Reading a nanobody interface: questions and results on a luciferase-like target

Target, a luciferase-like subgroup protein from Ktedonobacteria (possibly one domain of it): MVRMKYGFVLLGNDKQVVELAQEAEAAGWDAIFLPDDYGSAWLRLAAIAMKTERIRLGTMLTPLPQHHPWTVAAQAATLDHLSNGRVILAAGLGVLELDKFGLQENRKRAQMLDEGLDLLSLWWQGTSMRELTYQGRHYQLAEMAADVSWPTHKPLQQPRIPIWVVGGEKASQVRRSARWDGALMHGSPEEIRQRRAMIEAQRIDSVPLEYIVEGETPGNDPEQARAITQAYAEAGATWWIESMWEEKDRGYDIRERIRMGPPGGVQVR
Starting binder, a nanobody: DVQLQASGGGSVQAGGSLRLSCVASQNIYRFRIVGWYRQVPGSQRERVALIFRGEAYYAGSVEGRFTISRDNAKNSIYLQMNNLKPEDSAVYYCRAGRYEDYWGQGTQVTVSS

Structure prediction before any mutation:
Amino acid sequence: MVRMKYGFVLLGNDKQVVELAQEAEAAGWDAIFLPDDYGSAWLRLAAIAMKTERIRLGTMLTPLPQHHPWTVAAQAATLDHLSNGRVILAAGLGVLELDKFGLQENRKRAQMLDEGLDLLSLWWQGTSMRELTYQGRHYQLAEMAADVSWPTHKPLQQPRIPIWVVGGEKASQVRRSARWDGALMHGSPEEIRQRRAMIEAQRIDSVPLEYIVEGETPGNDPEQARAITQAYAEAGATWWIESMWEEKDRGYDIRERIRMGPPGGVQVR
Amino acid sequence: DVQLQASGGGSVQAGGSLRLSCVASQNIYRFRIVGWYRQVPGSQRERVALIFRGEAYYAGSVEGRFTISRDNAKNSIYLQMNNLKPEDSAVYYCRAGRYEDYWGQGTQVTVSS
């Protein structure tokens, strides 16, 4: 029997998302996620962490090549401590405004993503700033000549803060998905089943991965909401992330949808 | 993966209209951003129109003449181009993004004076 976990992408202004997170926790959602919004999400997640007790917290998603990876590493580790170990880091290429960056090769960004993820994992080992070194194609960290007493600290979660990556069909995406902790996927239940099989074929160990699908269910039709997400669970998804990206008249707003609770209702231990 | 197929390009005289279509191979209701871009050989690809968080945005050169729309039920993104000018001649590319960007292969629009 597969026990699916349910998250919600929060959309709202800075103060509103804190209230929505508290309501999501009260309604039985397992996690909330914020869009990156040019990096502002980390501050809003910190406020959420201080106003919630159990709900998991993350971005959907962090476009890691657009940020200094050591900044993300520090922000995520700090948030992990503030939240008592509730952070999930979803990382990928993100979407880029062509006007700001021009046309970039996805291969370059993908290489930066892989090196960035390596740097996050390295940073979270708690090595002193002086001794922290890395030599990659895009990122280099050299040993410092002087002892600099910067706090680099492990996150609370071990062996690390869970890292979710985009689980596409390209060989490099399958390899990346197999290496980290979860795969964010698009598609029908059959496409999800096929993608999971591709990723599992490349895994060496038996540590379970998370398989994450984002979508929308009808909040006012709980039976259909359960049927939709159970089709994905049977196909091998382990997370359903509810999101209301589309502007349309649903008969309820995001707060009301959150209060209705996850598909299948409140989880019982 | 998401595949995007653009169509509807062609040749038209100045002042004419064209409607571009872009059909996605998967559900697009999850896409946070959809848009149309264009490129003239030797130039950078430029934004023409996009829908982001439910609002449409246009390049100044096309505002008032072009209209972007989406139909999630048909997995389709549209660009209605009215009062076309020779400087609108380009290859037009559709875009959709959620976790990363996906691009169509392009459709040629040629506007003769």

Residues are numbered sequentially along each chain as shown. All structures and all effects on binding come from a prediction model's scoring of the interface; nothing here was measured, and whether any design really binds is unknown.

The site on the target mixes three kinds of surface. Acidic residues D37, E169, E214 and E246 are spread across it. A greasy patch is formed by M60, L61, V166 and L184, with V95 nearby. H186 and W245 add rings. In the starting design, binder Y99 in CDR3 lies on the greasy patch, binder R32 and R53 pair with target D37, and binder R98 pairs with target E214. Binder E100 hydrogen-bonds target Q173, and D1, at the binder's front end, meets target E169.

Each variant below changes the best design so far, and replaces it only if predicted binding improves.

1. What happens with N27->R + R30->T + R98->Q? N27 and R30 are in CDR1, R98 in CDR3. N27 has no steady contact with the target, R30 hydrogen-bonds the backbone of E214, and R98 packs on H186 and W245 and forms a salt bridge with E214.
Result: The variant is predicted to stabilize the complex and becomes the best design so far. Q98 gives up the salt bridge but hydrogen-bonds both H186 and E214, T30 rests on G215, and R27 finds no steady partner. A neutral, polar side chain may suit position 98, but the three substitutions came together and none can be credited alone.

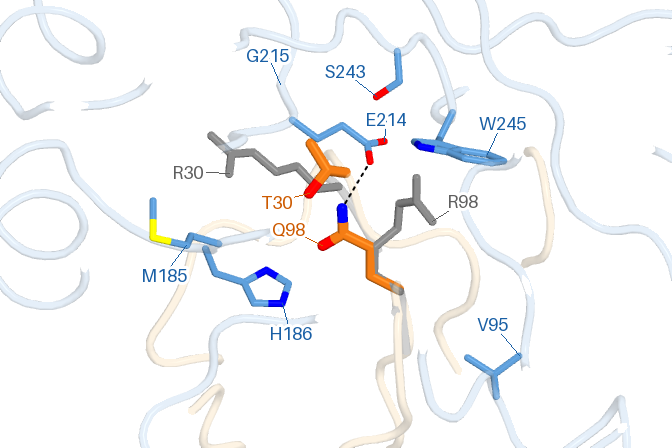
Close-up of R98->Q and R30->T near target H186, E214, G215 and W245, with old side chains gray, new ones orange and target residues blue. In every panel, a dashed line is a polar contact in that particular model; the text follows the consensus of the predictions, so the two can differ.

2. How does the best design so far respond to R53->F + G97->I + Y102->Q? R53, in CDR2, packs on W245. In CDR3, G97 only grazes V95 and Y102 only grazes H186.
Result: Predicted binding is greatly reduced, and the best design so far stands. The model gives no trustworthy placement, so the new contacts cannot be read. Losing the positive charge at 53 may matter on so acidic a surface, but the trial does not separate the three substitutions.

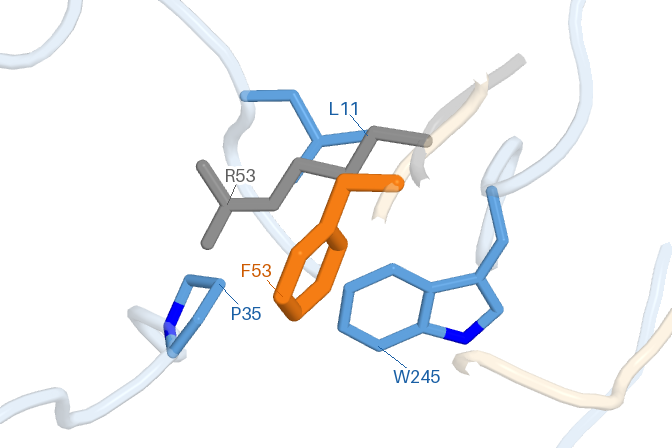
Close-up of R53->F with target L11, P35 and W245.

3. What is the effect of Y29->S + Q98->L + E100->N? Y29, in CDR1, packs on G215 and E216. Q98 hydrogen-bonds H186 and E214 and packs on H186, while E100, also in CDR3, lies lightly against L93, G94, V95 and Q173.
Result: The variant is predicted to destabilize the complex, so it is not kept. S29 makes only slight contact with W245 and E246. L98 still packs on H186 but cannot hydrogen-bond through its side chain, a likely cost. N100 hydrogen-bonds Q173 and the backbone of G167, so the contacts at 100 do not explain the loss, and the blame cannot be divided.

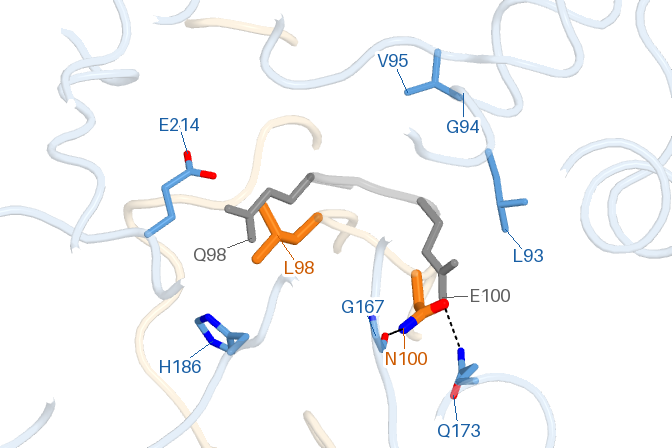
Close-up of E100->N and Q98->L with target Q173, G167, H186 and E214.

4. What does E100->N do by itself? In the best design so far, E100 touches L93, G94, V95 and Q173 only lightly.
Result: Predicted binding falls sharply, further than in the triple variant that included this substitution, and the best design so far is unchanged. No reliable pose emerges, so the contacts cannot say why the single change fares worse. Asparagine is shorter and uncharged, and the position may depend on glutamate's reach or charge.

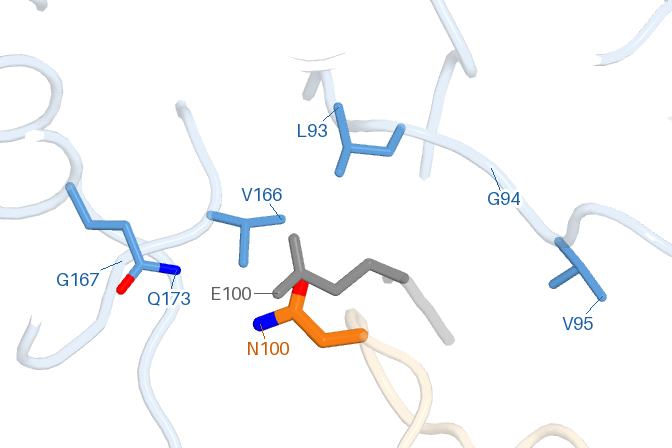
Close-up of E100->N with target L93, G94, V95 and Q173.

5. What if Y29->N is made alone? The CDR1 tyrosine packs on G215 and E216.
Result: Predicted binding is improved, and this variant becomes the best design so far. N29 merely brushes E216, so the gain does not come from new contacts of its own. Elsewhere, binder R53 now pairs with target D37 and binder R70, in the framework, with target E246, while Q98 and Y99 lose packing on H186. A large ring appears unnecessary at 29, and the smaller side chain may let the arginines settle better.

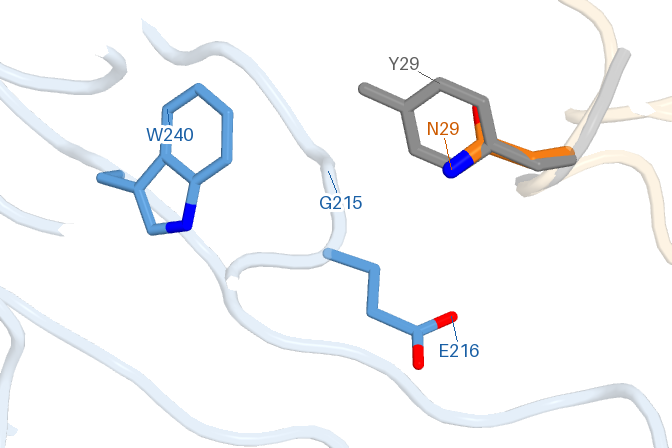
Close-up of Y29->N with target G215, E216 and W240.

6. Does G97->F change the picture? G97, in CDR3, has no side chain and just reaches V95.
Result: Predicted binding is essentially unchanged, and the substitution is not carried forward. F97 packs on V95, as a greasy ring might be expected to do. Binder R27 and N72 also gain hydrogen bonds, to the backbone of E214 and to E246. Against that, R32 loses its hydrogen bond to the backbone of M60, Y99 its backbone pairing with G94, and D101 its packing on V95. Gains and losses may roughly cancel.

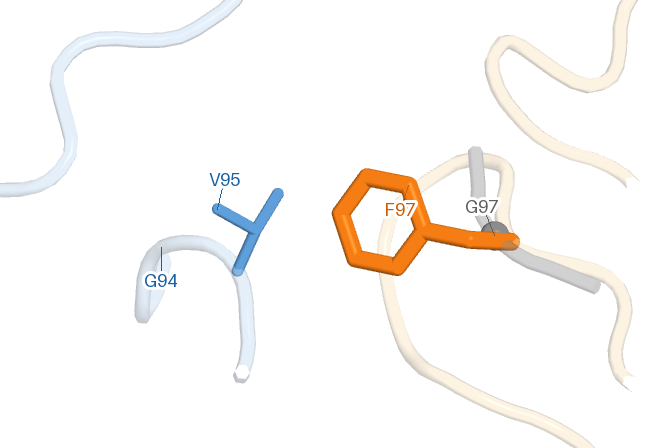
Close-up of G97->F with target G94 and V95.

7. What follows from F31->D? This CDR1 phenylalanine makes only slight contact with E246 on the target.
Result: The variant is predicted to destabilize the complex severely and is dropped. The pose is too uncertain to give new contacts. A likely reason is charge: aspartate puts a negative group where the target is already acidic.

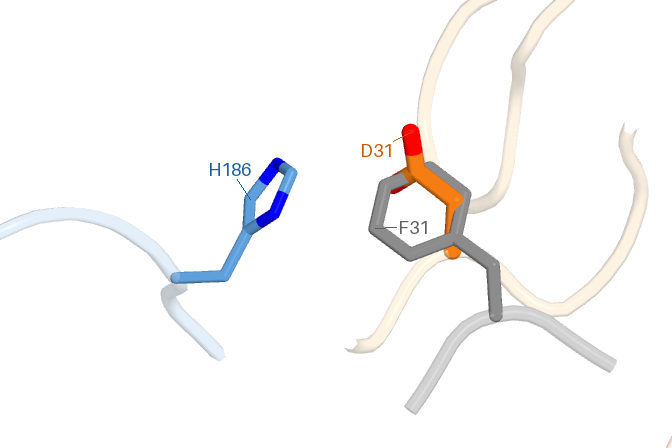
Close-up of F31->D with target H186.

8. How does Y102->K fare? Y102, near the end of CDR3, barely meets H186.
Result: The substitution is predicted to stabilize the complex and is carried forward in the new best design so far. K102 itself has no steady contact with the target. The gains lie elsewhere: the backbone of D1 pairs with that of H186, Q26 packs on G187, and R27 packs on H186. The contacts do not show how lysine brings this about, though a positive charge may be welcome near so many acidic target residues.

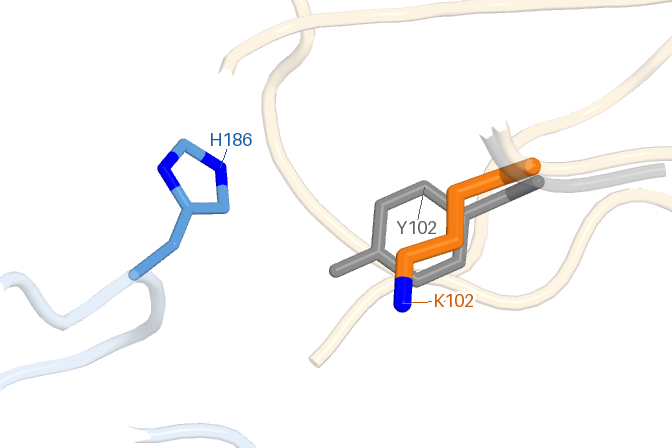
Close-up of Y102->K with target H186.

9. Can E100->V work where E100 hydrogen-bonds Q173?
Result: No; predicted binding is greatly reduced, and the best design so far remains. The model does not settle on a dependable pose. Valine's side chain cannot hydrogen-bond, so the link to Q173 is probably lost.

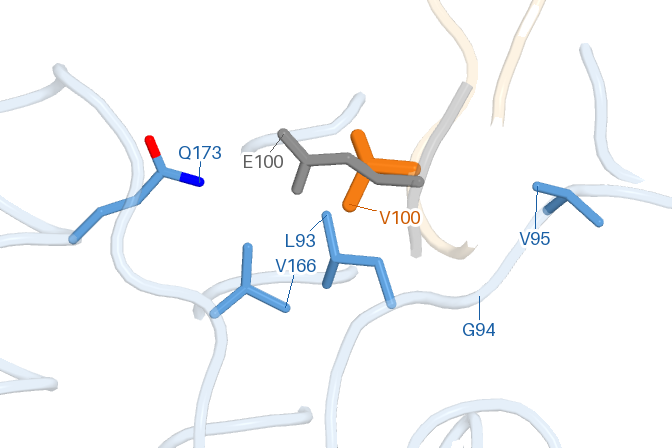
Close-up of E100->V, the variant laid onto the earlier design's pose, with target L93, V95, V166 and Q173.

10. What does R53->V do? The CDR2 arginine now packs on P35 and W245 and forms a salt bridge with D37.
Result: Predicted binding is reduced, so R53 stays. V53 still packs on W245 but loses P35 and, being uncharged, cannot pair with D37, which probably accounts for part of the cost. The contacts of binder R70 with target E246 also disappear, although N72 now packs there.

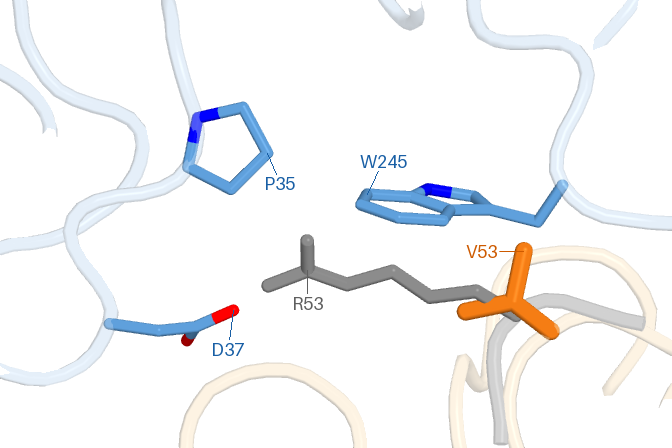
Close-up of R53->V with target P35, D37 and W245.

11. What is the outcome of I33->V + R53->L + D101->F? I33, in CDR1, packs on V95. R53 holds D37, P35 and W245. D101, in CDR3, packs on V95 and hydrogen-bonds the backbone of L96.
Result: The variant is predicted to be far weaker and is set aside. The binder sits differently on the target: V33 packs on H186, L53 on L61, V166 and L184, and F101 has no steady contact. The set removes both charged side chains, a plausible reason for losing the original pose, but no single substitution can be blamed.

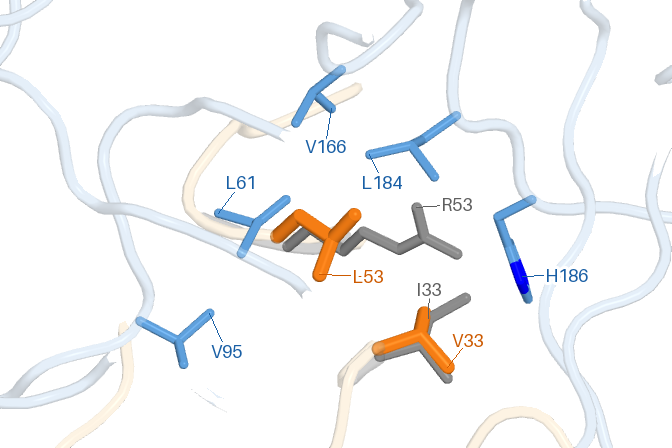
Close-up of R53->L and I33->V, the old binder laid onto the new pose, with target L61, V95, V166, L184 and H186.

12. What if Q98->R puts arginine back at 98? Q98 hydrogen-bonds H186 and packs on it.
Result: Predicted binding drops steeply, and Q98 is retained. R98 makes the same kinds of contact with H186, so the cause is not visible at the position itself. Elsewhere, D1 loses its backbone pairing with H186, and Q26 loses G187 and its hydrogen bond to E191. One possibility is that another positive charge is unwelcome close to binder R27 and R32.

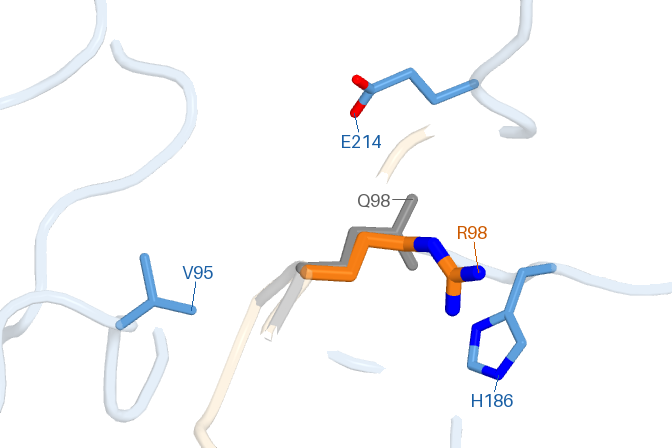
Close-up of Q98->R with target V95, H186 and E214.

13. How is R32->M tolerated? In CDR1, R32 forms a salt bridge with E214, hydrogen-bonds the backbone of M60 and packs on W245.
Result: This substitution is predicted to destabilize the complex strongly, and the best design so far holds. M32 packs on W245 and V95, but an uncharged, nonpolar side chain cannot replace the salt bridge or the hydrogen bond, which probably explains much of the loss.

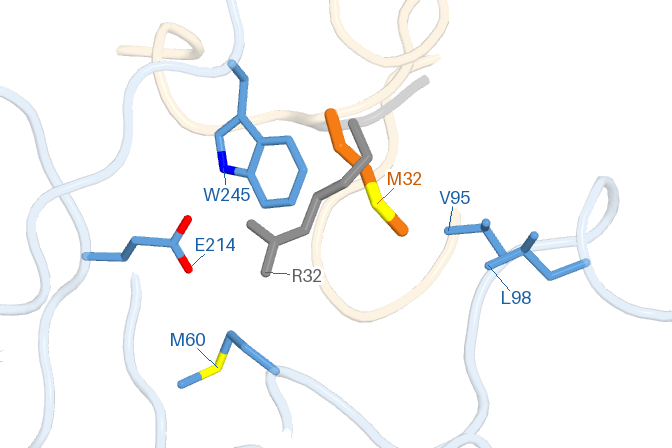
Close-up of R32->M with target M60, V95, E214 and W245.

14. Is another greasy side chain enough at 99, as in Y99->L? Y99 packs on M60, L61, V166 and L184, hydrogen-bonds E214, and pairs with G94 through its backbone.
Result: Apparently not: predicted binding is greatly reduced, and Y99 is kept. No confident placement is available for comparison. Leucine is greasy but has neither the aromatic ring nor the hydroxyl, and the site may need both.

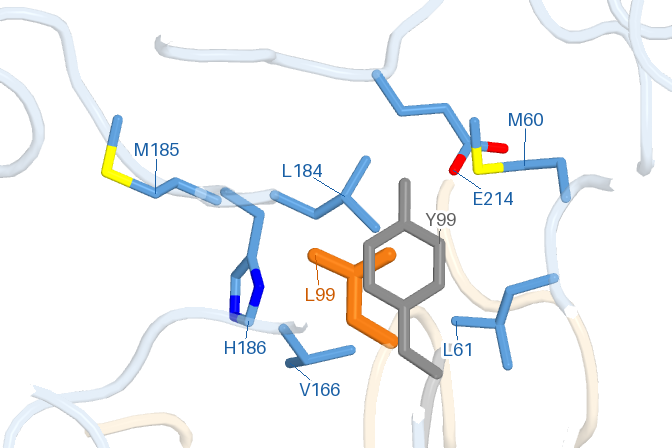
Close-up of Y99->L with target M60, L61, V166, L184 and E214.

15. Does R32->Q, which keeps a polar side chain, do the job of R32? The arginine's partners are E214, the backbone of M60 and W245.
Result: Predicted binding is reduced, though less severely than with methionine, and R32 remains. Q32 packs on W245 but makes neither the salt bridge nor the hydrogen bond to M60. Polarity without the positive charge seems insufficient.

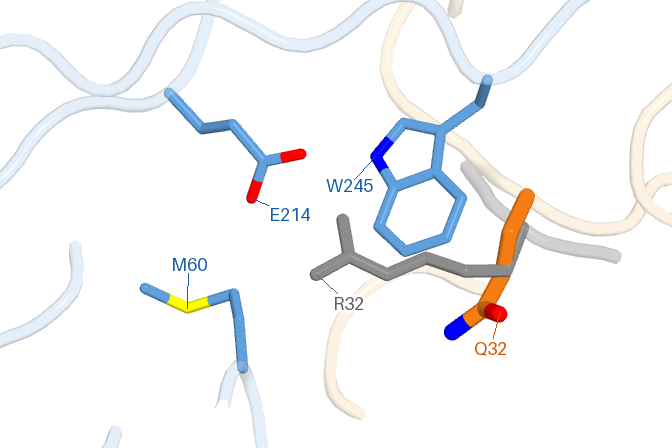
Close-up of R32->Q with target M60, E214 and W245.

16. Could R53->Y substitute a ring for the charge that pairs with D37?
Result: The variant is predicted to destabilize the complex and is not adopted. Y53 packs on P35, D37 and W245 and even hydrogen-bonds D37, so local contact is plentiful. What it lacks is the charge for a salt bridge, a likely part of the cost. R70 also loses E246, and D1 its backbone pairing with H186.

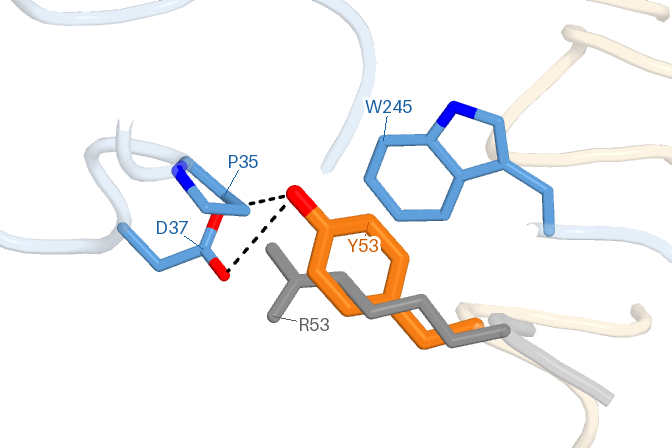
Close-up of R53->Y with target P35, D37 and W245.

17. What does Y99->K do to the tyrosine on the patch of M60, L61, V166 and L184?
Result: Predicted binding is greatly reduced, and the best design so far stands. The pose is not reliable enough to yield contacts. A charged lysine is probably a poor match for a greasy patch.

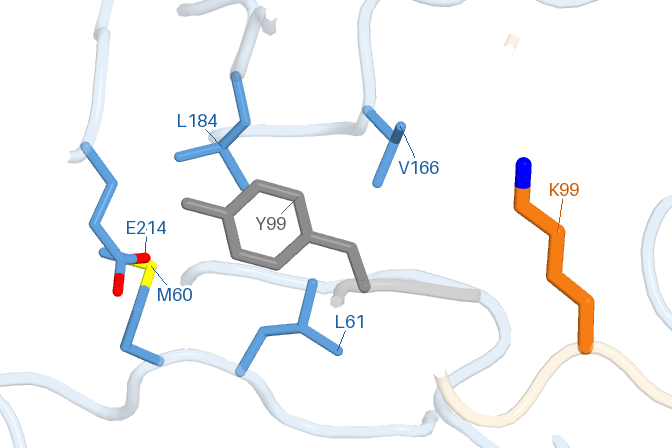
Close-up of Y99->K, the variant laid onto the earlier design's pose, with target M60, L61, V166, L184 and E214.

The overall best is the design from question 8, which carries N27->R, Y29->N, R30->T, R98->Q and Y102->K. Its predicted binding is far better than that of the starting design.

Final binder: DVQLQASGGGSVQAGGSLRLSCVASQRINTFRIVGWYRQVPGSQRERVALIFRGEAYYAGSVEGRFTISRDNAKNSIYLQMNNLKPEDSAVYYCRAGQYEDKWGQGTQVTVSS

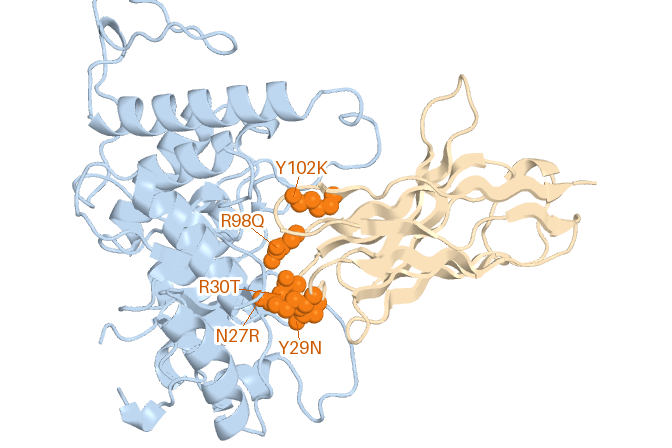
The whole final complex, target pale blue and binder pale orange, with the side chains that differ from the start as orange spheres.

What does this target want from a binder? The predictions favor an aromatic side chain with a hydroxyl at 99, set on M60, L61, V166 and L184 and reaching E214; neither leucine nor lysine replaces it. They favor arginine at 32, for E214 and the backbone of M60, and at 53, for D37. Uncharged replacements tested alone at either position lose predicted binding, even when they keep packing on W245.

Glutamate is favored at 100, beside Q173, since asparagine and valine each fail alone. At 98, glutamine suits H186 better than arginine in the later design; leucine was tried only in company. Asparagine is favored over tyrosine at 29 and lysine over tyrosine at 102, though neither gain is explained by the new residue's own contacts. Position 97 accepts glycine or phenylalanine about equally.

Some questions stay open. R27 and T30 arrived together, so their separate worth is unknown, although R27 touches H186 and E214 in the final model. I33 and D101 were changed only alongside other residues.

What to avoid: giving up the arginines at 32 and 53, placing an acid at 31, and assuming that more contact, or more positive charge, always helps.